Reading an antibody interface on ribosomal protein bS18

A histidine sits on a helix of the small ribosomal subunit protein bS18 from Nitrospirota, with basic residues just before it in the chain and a hydrophobic stretch just after. Its ring can both pack and form hydrogen bonds, and it belongs to the site faced here by an antibody Fv. All the structures and binding changes below are computed predictions, not experimental observations.

The target sequence: MVEEQRRRVIDDTTPVDWKNVEWLRKFLTEHGRILPRRLTGNSWQRQREIARAIKRARHMALLPFGGRLNADRNRI

The starting design: VH: QVQLVQSGAEVKKPGASVKVSCKASGYNFEDSVIHWVRQAPGQGLEWMGRIIIFLNFTKYAPRLQDRVTMTRDTSTSTVYMELSSLRSEDTAVYYCARNFFTPMDYWGQGTTVTVSS VL: DVVMTQSPLSLPVTLGQPASISCKSSQSLEDSTGDNMLNWFQQRPGQSPRRLIYEASERSSGVPDRFSGSGSGTDFTLKISRVEAEDVGVYYCMQTFVAVQTFGQGTRLEIK

The predicted pose of the binder on its target:
């Protein structure tokens, strides 16, 4: 009997890069919160890298600090 | 060590343009944002705008957007701020400042621009 | 534009005594993660500005621990626990929450 093993991982192959805004948005809710690790499937280390990259992107004006991401989805 | 070194003082007549340079060293220039901030004599700080270096993408303060242009040269790690149609009110010290991880963590030495007839 | 209002505009202080500077914004500076996009800068006479505090309460590297920032939303405070002669200068708050960034008017700290 084959057991189905479920592990929900959004993307663990793309390098974490604060300049890659479209990729970083995969880890944000529509209200701009970072998805918790249980929803991303990331290791703790990779989750921390993604969080740091998102914060850096915000300070660099690549991602908004607040507001609805869907309204601003196509903006840099 | 991080440095932002600006071009020297300028004296201009009304109606002319000025172009101030800011040369960065000691870090990865393309991974930064450069802001320009000015300060008229005896006055506070006024944000003029910024350029996201790797995108070559600018945002300007609304009061200045018709007269200010920011450009960069990645081969020399230098940002330029050009202000046109100069008036006496543009007499100020002009600063560049960088974002690298967090906002405006290093500042240039300032460039005095004097506009007088 | 987000309006940043500082008080007091002039702050005479006796050496060794505490100082407190208020900064209020016309809208909340709190982001979706609870961080506040408010920065504090010091400008000593004849010098370029220097960042003291970012994200409302984070001290920049090399800034003495007598400087502290606090507050959230629209109300922020910079405190100096014991004023020293080298602290003379003008202090500015600045918001980076929206694309068009803005400074407060400045608070001149003087030794009386």

Numbering runs sequentially along each chain rather than following an antibody scheme. Binder residues are labelled VH or VL, while unlabelled residues, such as that histidine, His59, are the target's. Each trial makes one replacement in the parent, meaning the best design so far.

Q: VH Asn99, in CDR-H3, hydrogen-bonds to the backbone of His59 and rests against Met60. Is the design predicted to be a worse binder than the parent after VH N99R?

A: Yes, far worse. The model finds no reliable placement for the arginine. A short amide suits a close approach to the target backbone, and a long, charged side chain probably cannot fit the same space.

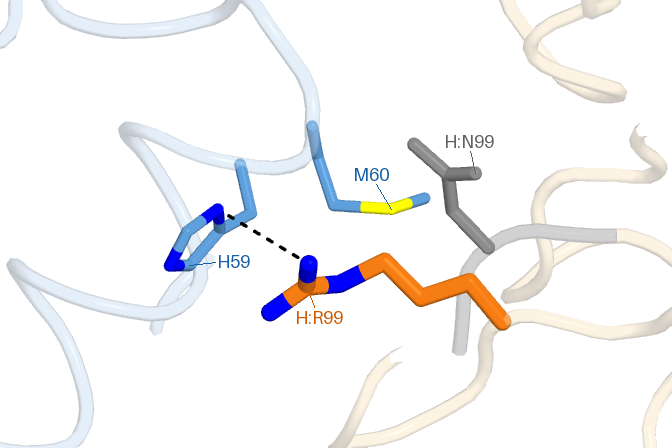
VH N99R is shown with the old side chain in gray, the new one in orange, and target residues His59 and Met60 in blue. Only one of the repeated predictions is pictured each time, with dashes for its possible hydrogen bonds; some don't hold up in repeat predictions, and the text doesn't count them.

Q: VH Asp31, in CDR-H1, lies against Trp18 and forms a salt bridge with Lys19. Should we expect VH D31W to bind worse than the parent?

A: Yes, it should bind worse. The new ring's position is uncertain, but tryptophan cannot supply a negative charge for Lys19, which is a likely cost.

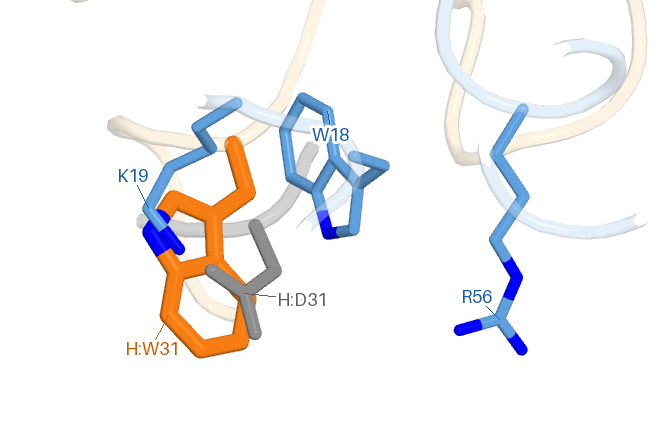
VH D31W is shown with target Trp18, Lys19 and Arg56.

Q: VH D31E lengthens that same partner of Trp18 and Lys19 by one carbon. Which is predicted to bind more tightly, the variant or the parent?

A: The parent. Glutamate keeps both contacts and adds a salt bridge and a backbone hydrogen bond to Arg56, while VH Asn99 loses touch with Met60. The contacts do not clearly explain the decline, though the longer acid may shift how the loops sit.

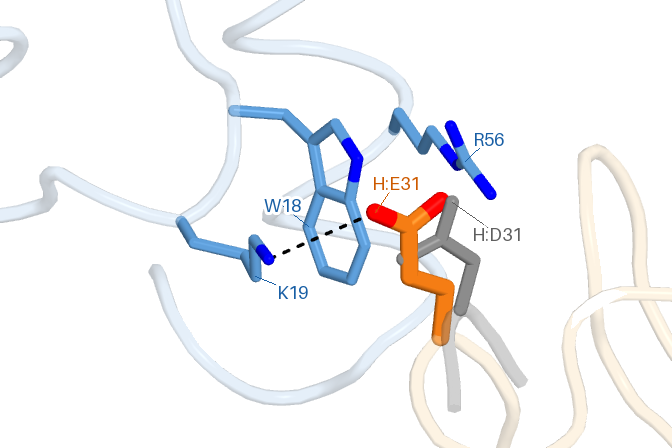
VH D31E appears beside target Trp18, Lys19 and Arg56.

Q: VL Phe97, in CDR-L3, packs against Phe65. Does VL F97I raise, lower or preserve predicted binding?

A: It lowers it. No dependable pose emerges for the isoleucine. It is still hydrophobic, so the ring's reach and flat face may be what suit Phe65.

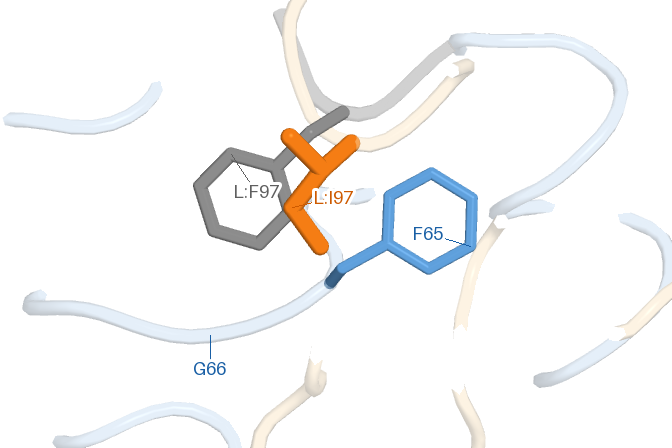
VL F97I is drawn with target Phe65 and Gly66.

Q: VH N99Q lengthens the amide that meets the His59 backbone and Met60. Does it make a worse binder than the parent in the model?

A: Yes, a much worse one, and the glutamine cannot be placed with confidence. Since both glutamine and arginine fare badly, this position seems to depend on asparagine's short reach as well as its polarity.

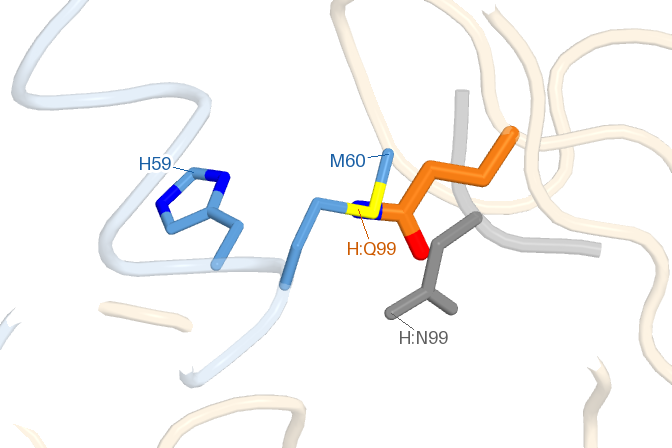
VH N99Q is shown with target His59 and Met60.

Q: VL Met37, in CDR-L1, touches both His59 and Phe65. Should VL M37L be expected to bind worse than the parent?

A: Yes, worse than the parent. Leucine's contacts remain unresolved. Flexible, unbranched methionine may settle against the two rings in a way that a forked side chain cannot.

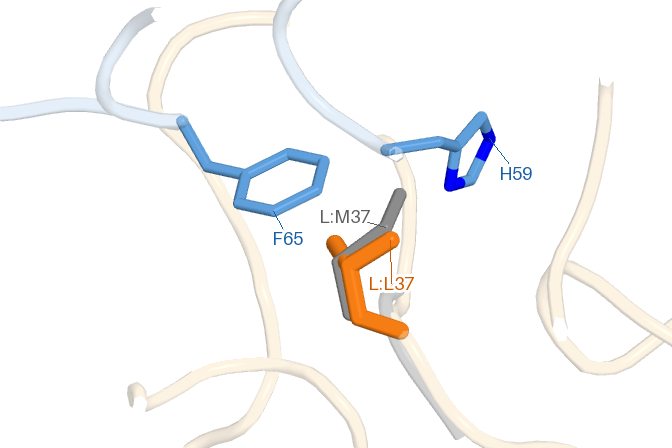
VL M37L appears with target His59 and Phe65.

Q: VL Thr96, in CDR-L3, only grazes Phe65. Comparing VL T96N with the parent, which has the tighter computed binding?

A: The variant, which becomes the parent. Asparagine lightly touches His59 and Phe65. VH Phe101 gains packing with Trp18 and Met60, while contacts lapse between VH Asn99 and Met60, VH Phe100 and Arg56, and VH Pro103 and His59. An amide may be a better neighbor for the histidine, but these mixed changes offer no clear explanation.

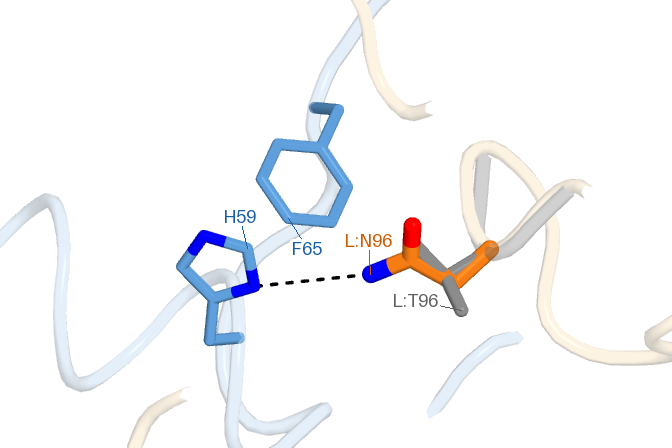
VL T96N is drawn with target His59 and Phe65.

Q: VH Leu55, in CDR-H2, makes only glancing contact with Leu62. Is VH L55W predicted to raise, lower or preserve binding?

A: To lower it sharply. Tryptophan does pack against Leu62, but neighboring VH Phe54 loses both Leu62 and Trp18. The larger ring apparently gains its contact by displacing a more useful one.

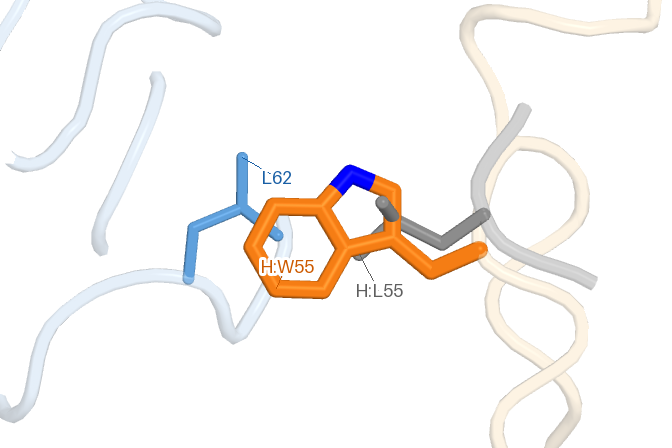
VH L55W is shown beside target Leu62.

Q: VH Val33, in CDR-H1, sits against Met60. Is modelled binding worse after VH V33L than in the parent?

A: No, it is better, and this replacement joins VL T96N in the parent. Leucine keeps the Met60 contact. VH Phe101 moves from Trp18 and Met60 to Arg52 and Lys55, and the VH Phe100 backbone regains its hydrogen bond to Arg56. The extra carbon may cover Met60 more fully, letting CDR-H3 lie along the basic part of the helix.

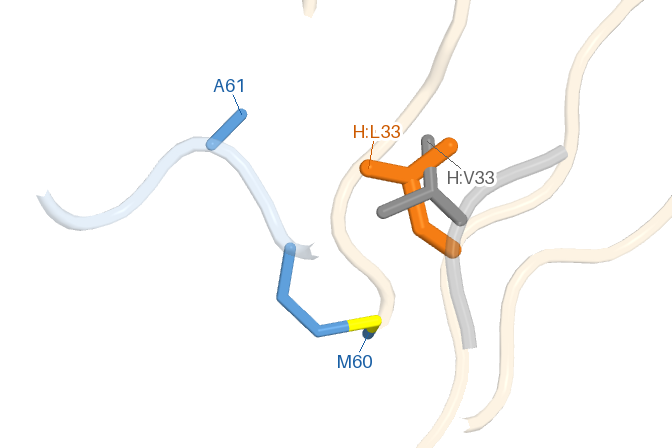
VH V33L appears with target Met60 and Ala61.

Q: VL Ser32, in CDR-L1, hydrogen-bonds to Arg58 and to the backbones of Gly32 and Phe65. Would we expect VL S32D to bind worse than the parent?

A: No, about the same, so the parent stays. Aspartate makes a salt bridge with Arg58, leans on Arg33 and hydrogen-bonds to the Ile34 backbone. Meanwhile VH Phe101 returns from Arg52 and Lys55 to Trp18 and Met60, and VH Phe100 loses its bond to Arg56. The gains and losses plausibly cancel.

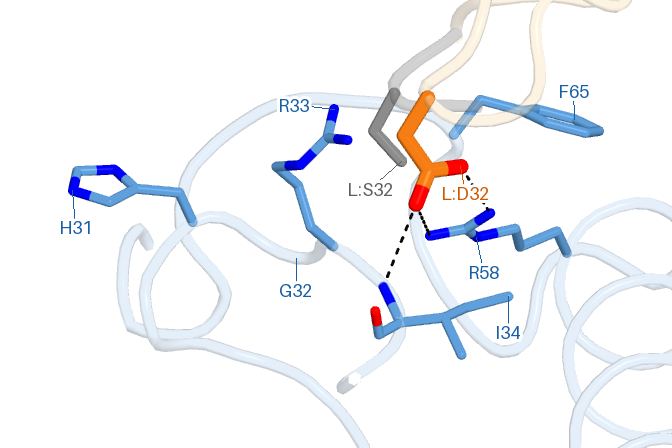
VL S32D is drawn among target His31, Gly32, Arg33, Ile34, Arg58 and Phe65.

Q: VH Ser32, in CDR-H1, just brushes Met60. Between VH S32R and the parent, which is predicted to hold the target more tightly?

A: The parent, by a wide margin. Arginine also only brushes Met60, while VH Phe100 loses its Arg56 bond and VH Phe101 leaves Arg52 and Lys55. Those losses also occur with VL S32D at no net cost, so added bulk or positive charge near a basic surface may be the larger problem.

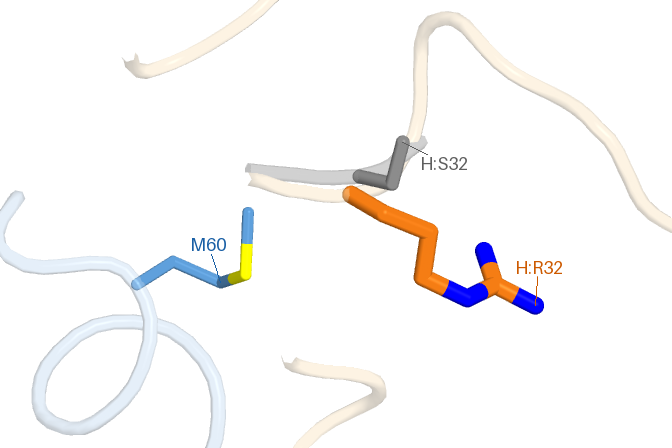
VH S32R is shown with target Met60.

Q: VH Glu30, in CDR-H1, has only marginal contact with Lys19. Does the charge reversal VH E30K raise, lower or preserve computed binding?

A: It preserves it, and the parent is unchanged. Lysine makes no lasting contact with the target. This position is probably too peripheral for its charge to matter much, unlike VH Asp31 next door.

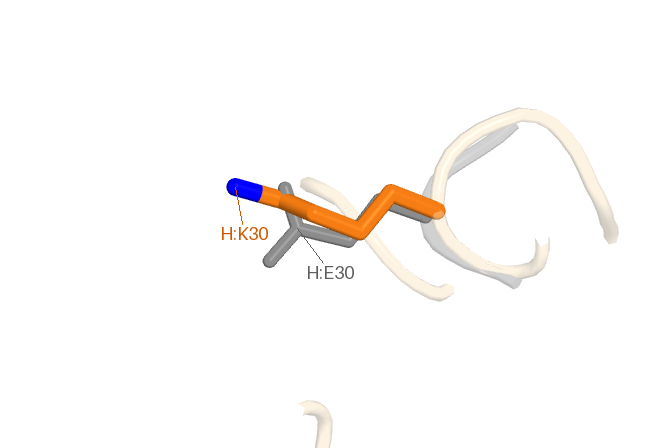
VH E30K is shown with no target residue close enough to draw.

Q: VH Thr102, in CDR-H3, skims His59. Is the design a worse predicted binder than the parent after VH T102G?

A: Yes, far worse. Glycine still skims His59, and VH Asp31 gains a backbone hydrogen bond to Arg56, but VH Phe100 loses its own and VH Phe101 leaves Arg52 and Lys55. Branched threonine restricts the backbone whereas glycine frees it, so the likely cost is a less well organized loop.

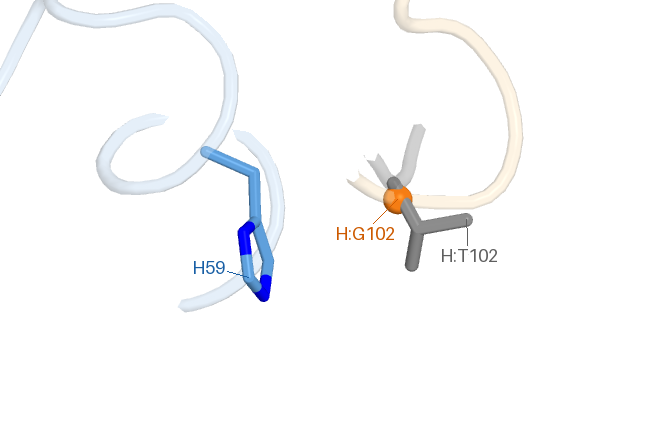
VH T102G appears beside target His59.

Q: VL Asn36, in CDR-L1, has no consistent contact with the target. Should VL N36S be expected to bind worse than the parent?

A: No, it should bind about the same, and the parent is retained. Serine also stays clear of the target, and either small polar residue seems to serve the loop.

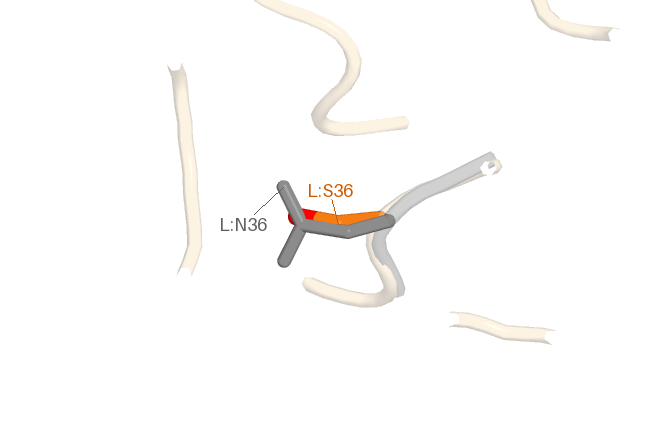
VL N36S is shown without target residues, as none lies close enough.

Q: In the current parent, VL Asn96 of CDR-L3 forms a hydrogen bond to His59. Which binds more tightly in the model, VL N96G or the parent?

A: The parent does. Glycine loses that bond and only grazes Phe65. VL Asp31 gains a salt bridge with Arg58 and VL Ser32 gains contact with Arg33, but VH Phe101 comes away from Arg52, Lys55 and His59. Asparagine's advantage over both threonine and glycine suggests that an amide within reach of the histidine is useful.

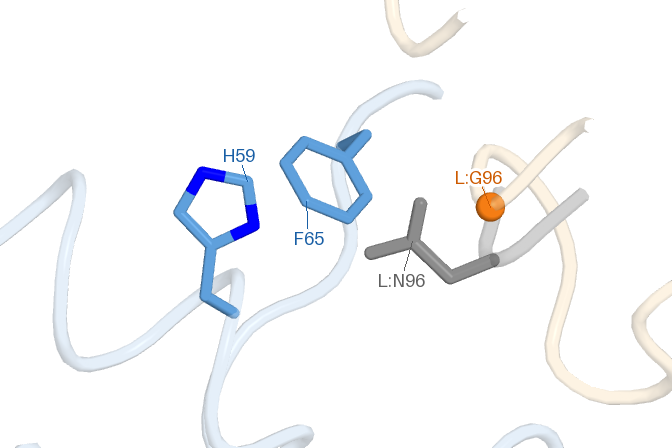
VL N96G is drawn with target His59 and Phe65.

Q: VH Ile52, in CDR-H2, nestles against Ala61 and Leu62. Does VH I52E raise, lower or preserve predicted binding?

A: It lowers it greatly. The glutamate has no trustworthy pose. Although the target is rich in basic residues, this patch is nonpolar, and burying a charge against it would probably be costly.

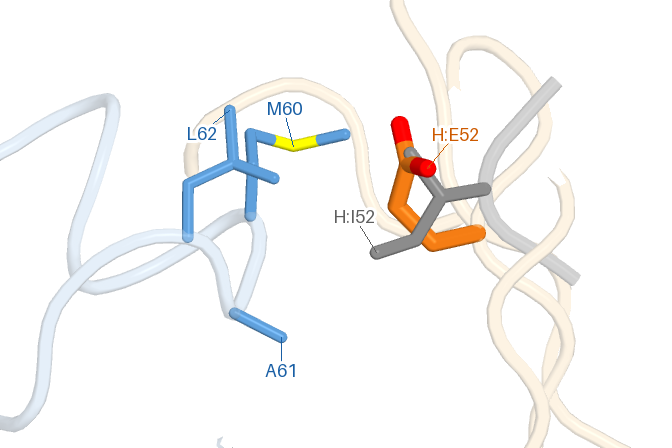
VH I52E is shown with target Met60, Ala61 and Leu62.

The best design of the series carries VH V33L and VL T96N. It is predicted to bind far better than the starting design, with moderate confidence in the modelled interface.

Its sequence: VH: QVQLVQSGAEVKKPGASVKVSCKASGYNFEDSLIHWVRQAPGQGLEWMGRIIIFLNFTKYAPRLQDRVTMTRDTSTSTVYMELSSLRSEDTAVYYCARNFFTPMDYWGQGTTVTVSS VL: DVVMTQSPLSLPVTLGQPASISCKSSQSLEDSTGDNMLNWFQQRPGQSPRRLIYEASERSSGVPDRFSGSGSGTDFTLKISRVEAEDVGVYYCMQNFVAVQTFGQGTRLEIK

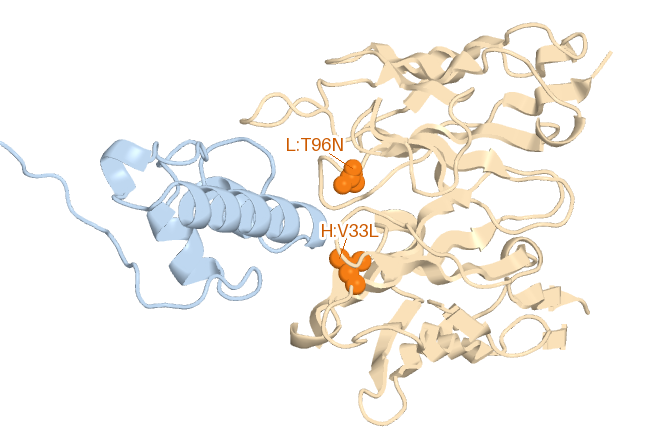
The whole final complex shows the target in pale blue, the binder in pale orange, and the side chains that differ from the start as orange spheres.

What does this target want from a binder? Around His59, the predictions favor short amides: VH Asn99 for its backbone and VL Asn96 as a second hydrogen-bond partner. For the hydrophobic surface they favor closely matched shapes, with VH Leu33 on Met60, VH Ile52 on Ala61 and Leu62, flexible VL Met37 against His59 and Phe65, and aromatic VL Phe97 on Phe65. They also favor keeping VH Thr102, probably to support CDR-H3.

Among the charged contacts, the predictions prefer a short acid, VH Asp31, opposite Lys19. VL Asp35 and VL Glu55 pair with Lys55 in the model, while VH Phe54 covers Trp18 and Leu62 and VH Phe101 lies along the basic helix, though none of those four binder positions is tested directly. VH Glu30, VL Ser32 and VL Asn36 each tolerate the one alternative tried.

The predictions argue against longer side chains in place of VH Asn99 or VH Asp31, bulky ones in place of VH Ser32 or VH Leu55, glycine in place of VH Thr102 or VL Asn96, and an acid facing Ala61 and Leu62. They favor side chains that fit their own patch while leaving room for their neighbors.